User: The target is a glutathione-specific gamma-glutamylcyclotransferase from Alphaproteobacteria.

Target sequence: MTRRPRLTPDLVRRVHRDLADPGPMQRQKSVPKSWFADTARSLRAALAPGEPLWVFAFGSLIWRAPIAFADRRTGLVRGWHRAFCLGWDTRYRGNVDQPGLMLSLDRGGSCKGVVLKIAPERLDADLVRLLEREPPIVPRWVNVATDTGPLRAVAFVAERGYAGYVGGLSESEIADRLAVAVGFWGSMAEYLLNTVEHLERLGLHDRHLWRMQELVAARIAALPQDARTGR

Starting minibinder sequence: MSKEEIKEVLKELEEMLKEINKFKKEFRKLMDRFYDLKERAGGIISEADLEELSFLLIDVQDEAFFIYDKLYLMKQEVEEQ

Predicted structure:
């Protein structure tokens, strides 16, 4: 059963701006190239003999994976919820004056998502490839409840000690930022709409994102026509 | 490789980035036309077909992003030589 979000493509178009690529964000420290292989090795070493590696996916990894997964199951993680709690995007979906936020898992609540099994024969290479596409935060082990029983998985969560972690914003403050943040590739409103629509299509209803798209839609609807000038 | 060859590679990578940016802009025009069509097509085109095309268009937009990002990283690595 598919419900209609209040955020629409027409509302997203109201905030679209055609911006030049400002180039990479220079303020975040990179990790050495060895970090990815070392982290993958550490995660692999934590597996019992014969134990497969599962990854808990909460966002685009569910519908747009950089690797082929050998299995997938719907699952619930308690103690983590979807939130716009990593920042700041000043390039792709935000700019220096109106920076964007990135979707991750923050502590509290629960999250219904998908566990994805990495093929055992490609584990080392595919785990590195996956780590390279995520923020350089060591993933956490999480317990996932599935219809075939509990299992453990790694999840790319927002660690509160990570320099890019953004805490302390209310839903209203997050909505204010998401309604106006636009970057070189597009807007946060577009990202939110596309994410909500994918999750709804998959039956992964998320009350936090549903509420957020309602709040963002209301803010955009209240803007003057042709908000491209940022007034 | 000579410095001249490296400069030629950088020039080509820069041109490919410009072309992907052009594609992004033109593809957004197609997406806008589709959303306008979707508003008028109720009762003429099935909702299932409109939804399927919507996700296909989003998929192409996302692939263009990853191509741009990859080209940019390749350019940076060549610049660091």
């Amino acid at each position: 059963m598919t419900r209609r979000p209040r955020l629409t493509p027409d509302l997203v178009r109201r905030v679209h701006r055609d911006l030049a690529d400002p180039g990479p964000m220079q303020r975040q420290k990179s990790v050495p190239k060895s970090w990815f292989a070392d982290t993958a090795r550490s995660l692999r070493a934590a597996l019992a003999p014969g134990e497969p590696l599962w990854v808990f996916a909460f966002g685009s990894l569910i519908w747009r994976a950089p690797i082929a997964f050998a299995d997938r199951r719907t699952g619930l993680v308690r103690g983590w919820h979807r939130a716009f709690c990593l920042g700041w995007d000043t390039r792709y979906r935000g700019n220096v004056d109106q920076p964007g936020l990135m979707l991750s898992l923050d502590r509290g609540g629960s999250c219904k998502g998908v566990v994805l099994k990495i093929a055992p024969e490609r584990l080392d290479a595919d785990l590195v490839r996956l780590l390279e596409r995520e923020p350089p935060i060591v993933p956490r082990w999480v317990n996932v409840a599935t219809d075939t029983g509990p299992l453990r998985a790694v999840a790319f969560v927002a660690e509160r000690g990570y320099a890019g972690y953004v805490g302390g914003l209310s839903e209203s403050e997050i909505a204010d930022r998401l309604a106006v943040a636009v970057g070189f590739w597009g807007s946060m409103a577009e990202y939110l709409l596309n994410t909500v629509e994918h999750l709804e299509r998959l039956g992964l209803h998320d009350r936090h994102l549903w509420r957020m798209q309602e709040l963002v839609a209301a803010r955009i609807a209240a803007l003057p026509q042709d908000a491209r000038t940022g007034r | 490789m000579s410095k001249e060859e490296i400069k030629e590679v950088l020039k080509e990578l820069e041109e490919m980035l410009k072309e992907i940016n052009k594609f992004k802009k033109e593809f957004r025009k197609l997406m806008d036309r589709f959303y306008d069509l979707k508003e008028r097509a109720g009762g003429i085109i099935s909702e299932a077909d409109l939804e399927e095309l919507s996700f296909l268009l989003i998929d192409v937009q996302d692939e263009a992003f990853f191509i741009y990002d990859k080209l940019y990283l390749m350019k940076q690595e060549v610049e660091e030589q």

Every structure and binding outcome here is computed rather than measured.

In the binder's first helix, K24 hydrogen-bonds to the target's F184 backbone and lies against W185, while Y35 rests on target P9. In the second helix, D69 hydrogen-bonds to target Y92. If I introduce K24→R, Y35→H and D69→Q, does predicted binding go down?

Model: Yes, it drops sharply. The variant cannot be placed on the target with confidence, so there are no new contacts to read and no way to single out a mutation. The starting design remains the running best.

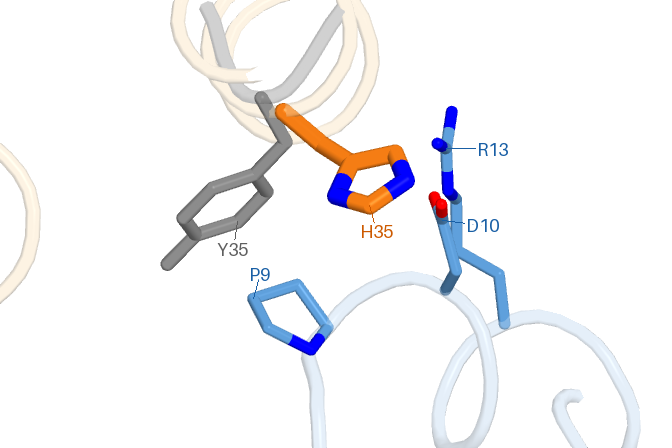
Y35→H near target P9, D10 and R13, with the variant laid onto the earlier design's pose; the old side chain is gray, the new one orange and target residues blue. The close-ups each come from a single predicted structure, whose polar contacts are dashed; only those that persist from model to model count as bonds in the text.

User: Binder D32 sits against target R13. Relative to the running best, would D32→Y be expected to raise or lower binding?

Model: Raise it, most likely. Y32 also lies against R13, and its ring probably gives the arginine a broader surface to rest on than the short aspartate does. D32→Y is carried forward.

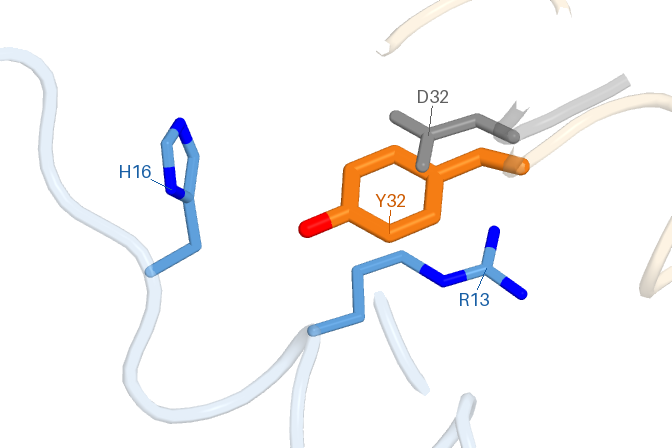
D32→Y with target R13 and H16.

User: Binder Y35 touches target P9, Q61 hydrogen-bonds to target E190, and E63 forms a salt bridge with target R64. Up, down or flat: how do Y35→F, Q61→L and E63→D together affect predicted binding?

Model: Flat. F35 keeps P9 and D63 keeps the salt bridge, while L61 gives up the hydrogen bond and only grazes target W185. Binder Y32 now reaches P9 and hydrogen-bonds to E190, and binder D59 hydrogen-bonds to target H198, which may offset the loss. None of the mutations is kept.

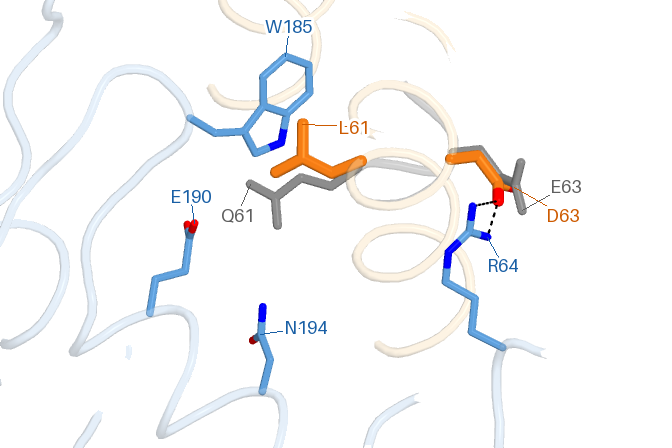
Q61→L and E63→D with target R64, W185, E190 and N194.

User: Predict the consequence of E63→D alone for target engagement, at the salt bridge with target R64.

Model: Probably no change. The shorter acid still pairs with R64, suggesting that this arginine accommodates either length. E63 stays.

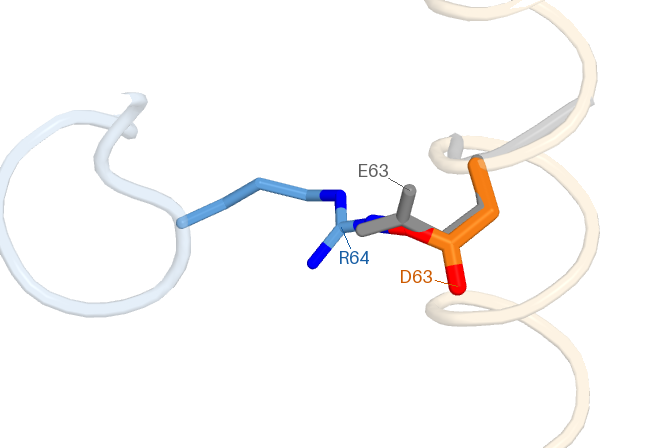
E63→D with target R64.

User: Binder Y32 lies on target R13, Q61 hydrogen-bonds to target E190, and F65 nestles against target Y92 and W185. Would Y32→R, Q61→Y and F65→E be expected to help or hurt the interaction?

Model: Hurt, and badly. No reliable binding arrangement emerges. R32 would bring a positive charge up to R13, and E65 would put an acid against aromatic rings. Either could be costly, as could the bulk of Y61, but their effects cannot be separated. All are dropped.

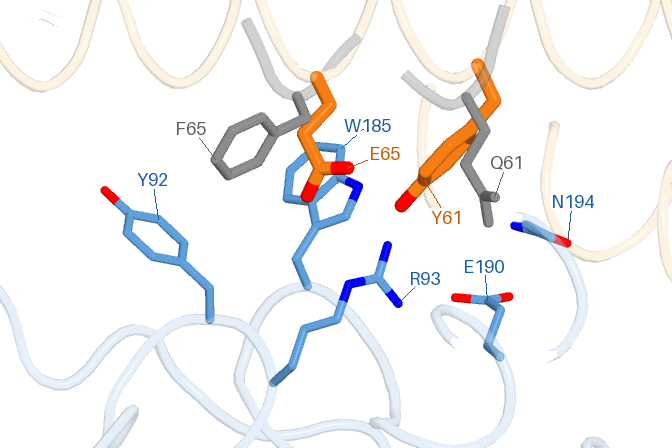
F65→E and Q61→Y near target Y92, R93, W185, E190 and N194, with the variant laid onto the earlier design's pose.

User: Binder N21 touches target F184. Binder Y68 lies against the target's D21, F184 and W185 and hydrogen-bonds to that aspartate, while binder D69 hydrogen-bonds to target Y92. Tell me whether N21→D, Y68→W and D69→N leave predicted binding better or worse than the running best.

Model: Worse, so they are not kept. The binder's new D21 makes no lasting contact, N69 only brushes Y92, and W68 keeps F184 and W185 but loses target D21. Binder Y72 also leaves target P24, although Q61 gains a hydrogen bond to target N194. The lost hydrogen bonds at 68 and 69 are a plausible cause.

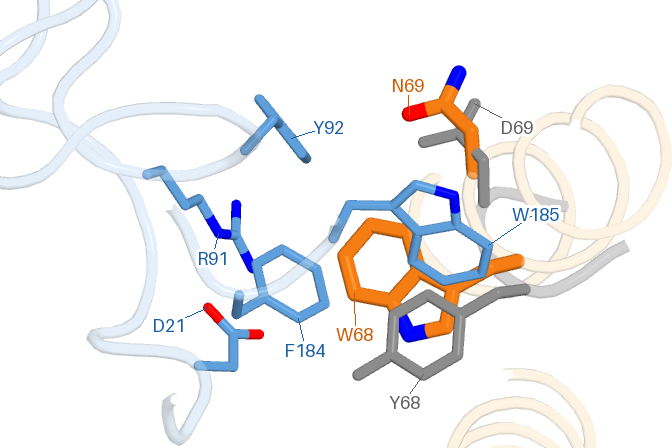
Y68→W and D69→N with target D21, R91, Y92, F184 and W185.

User: Binder E12 has no stable target contact. R28 touches target H16, hydrogen-bonds to the W185 backbone and forms a salt bridge with E190. F55 covers target E197, H198 and R201. If I introduce E12→D, R28→K and F55→I, does predicted binding go down?

Model: Yes, it drops, and the running best stands. D12 remains off the interface, K28 and I55 keep their predecessors' partners, and binder D59 and Q61 gain hydrogen bonds to target H198 and N194. The contacts do not explain the decline, though the smaller side chains may fit less snugly.

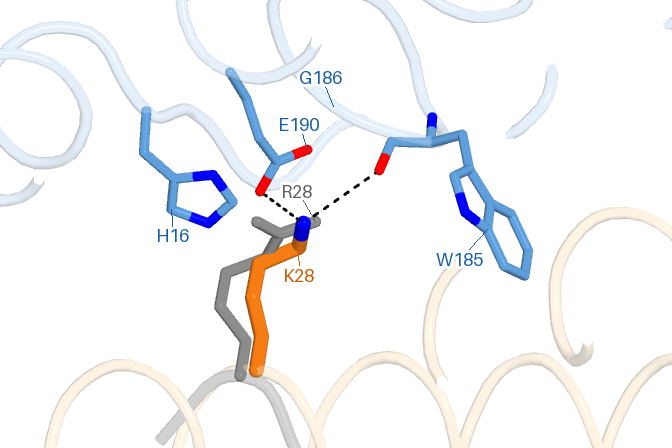
R28→K with target H16, W185, G186 and E190.

User: Binder K24 hydrogen-bonds to the target's F184 backbone and lies along W185. Would K24→R alone be expected to raise or lower binding?

Model: Lower it, most likely. R24 keeps those interactions, adds a salt bridge with target D18 and leans on F184, while binder N21 loses its hold on F184. Perhaps the bulkier arginine crowds this spot; the extra salt bridge is no guarantee of a gain. This mutation may also have contributed to the first step's drop. K24 stays.

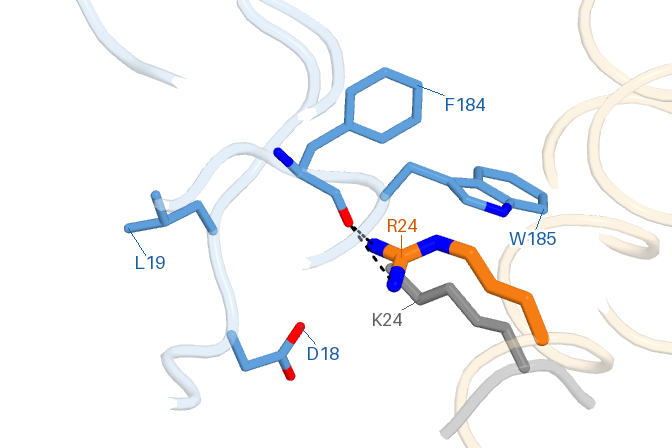
K24→R with target D18, L19, F184 and W185.

User: Binder E39 has no firm contact in the running best, though it lies near target D10 in the starting design. Q61 hydrogen-bonds to target E190, and F65 sits against target Y92 and W185. Up, down or flat: what is the prediction for E39→K, Q61→M and F65→L?

Model: Up. K39 forms a salt bridge with D10, despite sitting near the positive target R13. M61 makes a backbone hydrogen bond with W185, and L65 keeps both aromatic partners. Binder D69 settles against Y92, while N21 loses target F184. The charge match at 39 and flexible nonpolar chains near W185 could each help, but none is isolated. All three are carried forward.

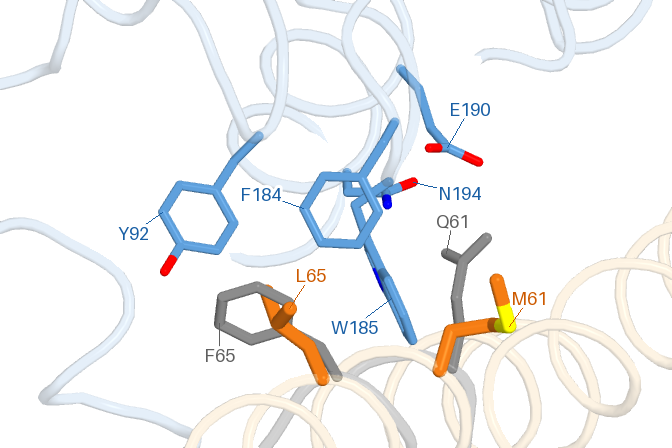
F65→L and Q61→M with target Y92, F184, W185, E190 and N194.

User: Binder D59 now only grazes target H198, and E63 only grazes target R64. Y68 still hydrogen-bonds to target D21 and lies against it, F184 and W185. Predict the consequence of D59→P, E63→L and Y68→H for engagement.

Model: Probably much weaker engagement. P59 contacts H198 and L63 contacts R64, but H68 loses target D21 while keeping F184 and W185, and binder F55 loses target E197. Proline may distort the second helix, leucine cannot complement R64's charge, and histidine, like tryptophan earlier, fails to reproduce the tyrosine's hydrogen bond. Any of these could contribute, and none is kept.

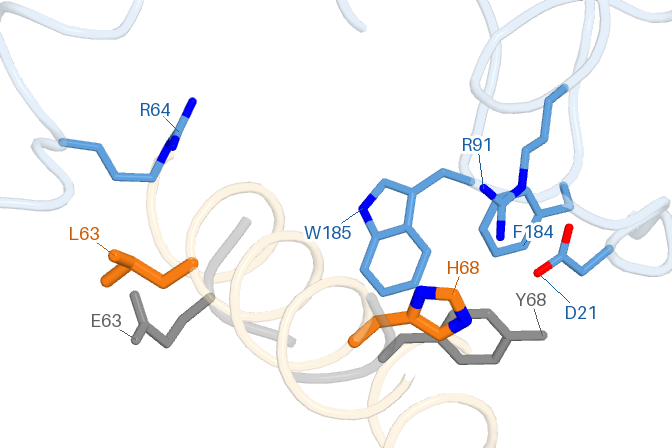
Y68→H and E63→L with target D21, R64, R91, F184 and W185.

User: Binder D69 rests against target Y92 and hydrogen-bonds to it. Would D69→Q alone be expected to help or hurt?

Model: Neither, really. Q69 stays against Y92 without the hydrogen bond, while binder N21 regains target F184 and binder Y72 reaches target R91. That bond seems dispensable here, or the new contacts make up for it. D69 is retained.

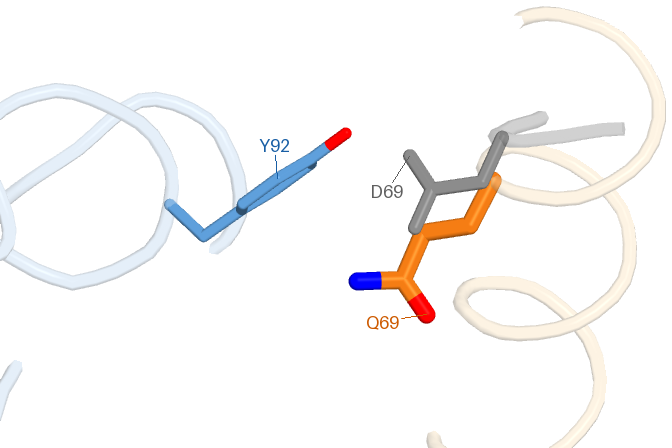
D69→Q with target Y92.

User: Binder Y35 rests on target P9. Tell me whether Y35→H alone leaves predicted binding better or worse.

Model: Neither; it looks about equal. H35 keeps P9 and adds a hydrogen bond to target D10, and binder Y32 gains a backbone hydrogen bond with target R13. The added polar contacts may just compensate for a smaller ring. The running best is unchanged.

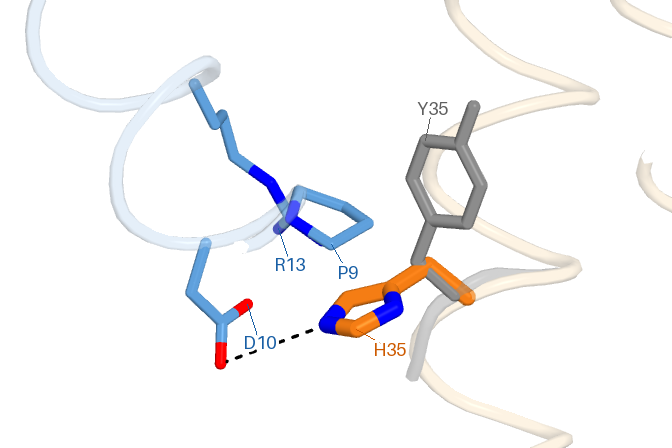
Y35→H with target P9, D10 and R13.

User: Binder K7 makes no consistent contact with the target. If I introduce K7→E, does predicted binding go down?

Model: No, it holds steady. E7 is also clear of the target, which is probably why reversing the charge matters little. K7 stays.

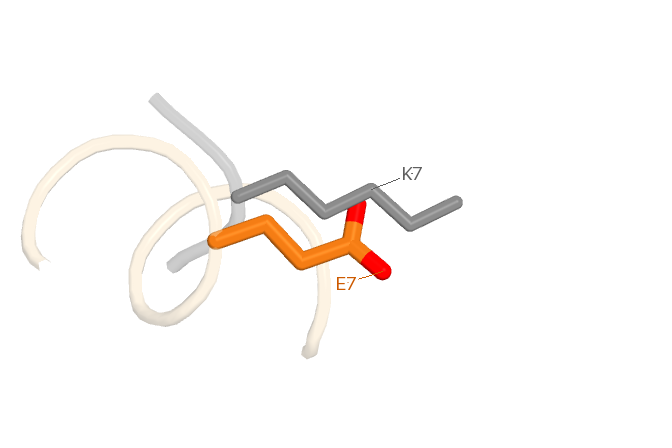
K7→E, with no target residue close enough to be drawn.

User: Binder N21 has no stable contact in the running best, Y35 touches target P9, and F66 lies against target R64 and R133. Would N21→D, Y35→H and F66→D be expected to raise or lower binding?

Model: Raise it, most likely. Binder D21 stays out of contact, H35 touches P9 and target D10 and hydrogen-bonds to the latter, and D66 trades the ring's contacts for a salt bridge with R64. Since Y35→H alone changes little, the new charge pair is an attractive explanation, though N21→D or a combined effect cannot be excluded. All three are carried forward.

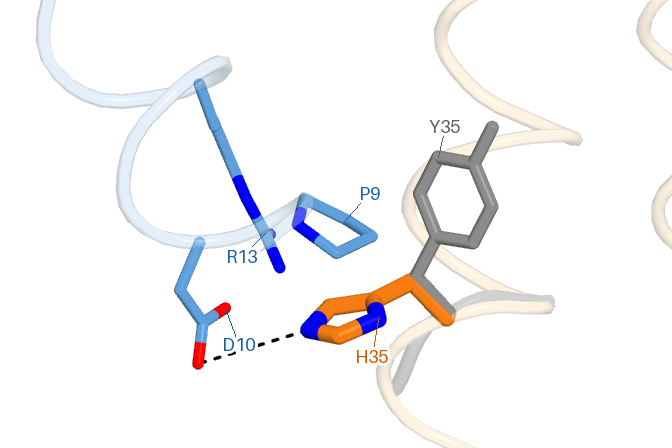
Y35→H with target P9, D10 and R13.

User: Binder R28 touches target H16, hydrogen-bonds to the W185 backbone and pairs with E190. Y32 lies on target R13, and H35 meets target P9 and D10. Up, down or flat: what is the prediction for R28→D, Y32→I and H35→L?

Model: Down, by a wide margin, with no trustworthy placement on the target. D28 would face E190 with a like charge, I32 removes the ring beside R13, and L35 cannot make the side-chain hydrogen bond to D10. The charge reversal is a natural suspect, but it is not tested alone. All are dropped.

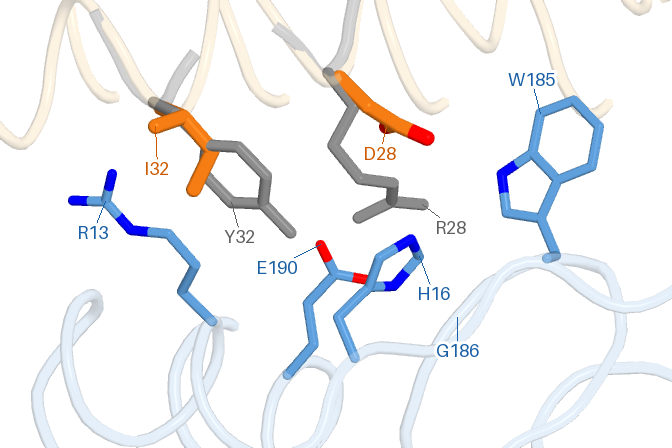
R28→D and Y32→I near target R13, H16, W185, G186 and E190, with the variant laid onto the earlier design's pose.

User: Binder H35 touches target P9 and hydrogen-bonds to D10, E51 just brushes target R201, and F55 covers target E197, H198 and R201. Predict the consequence of H35→W, E51→F and F55→E for engagement.

Model: Probably weaker engagement, so these are not kept. W35 spreads over target P9, V12 and R13 but loses D10. F51 reaches H198 and R201, yet E55 keeps only H198, and binder I58 loses that histidine. A ring at 51 may be a poor substitute for one at 55, where an acid could also be repelled by E197, though the change at 35 may share the blame.

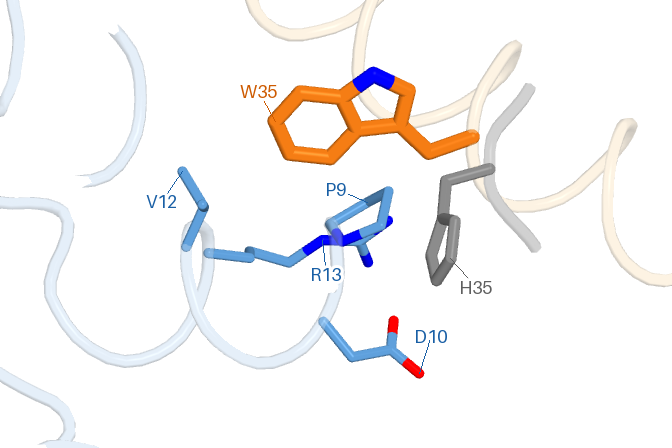
H35→W with target P9, D10, V12 and R13.

User: Which design is best overall, and what does this target want from a binder?

Model: The best carries N21→D, D32→Y, Y35→H, E39→K, Q61→M, F65→L and F66→D. It is predicted to bind far better than the starting design, with a confidently modelled interface.

Final sequence: MSKEEIKEVLKELEEMLKEIDKFKKEFRKLMYRFHDLKKRAGGIISEADLEELSFLLIDVMDEALDIYDKLYLMKQEVEEQ

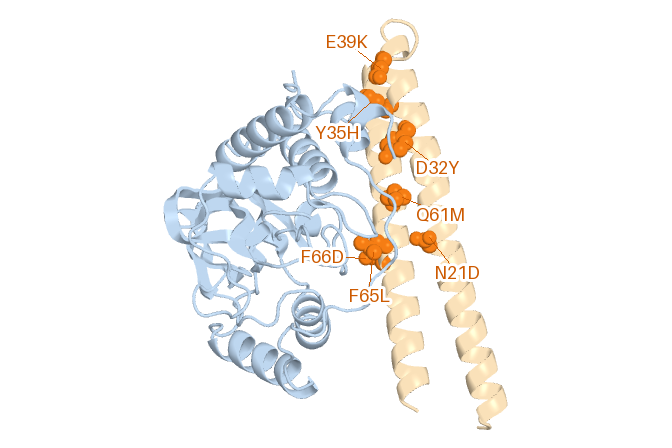
The whole final complex, with the target pale blue, the binder pale orange and the side chains that differ from the start as orange spheres.

The predictions favor enclosing target W185 with binder I20, K24, M61, A64, L65 and Y68, a largely nonpolar surround. Lysine is preferred to arginine at 24, and tyrosine at 68 hydrogen-bonds to target D21 where tryptophan and histidine do not.

Along the first helix, they favor arginine at 28 facing target E190, tyrosine at 32 against target R13, a ring at 35 on target P9, and lysine at 39 beside target D10. Along the second, they favor acids at 63 and 66 around target R64, and phenylalanine at 55 over target E197, H198 and R201. Position 69 tolerates glutamine as well as aspartate.

The changes to avoid are an acid at 28, 55 or 65, arginine at 32, and proline at 59, although each appears only alongside other mutations. The firmest lessons come from single mutations: D32→Y improves predicted binding, while K24→R weakens it despite adding a salt bridge.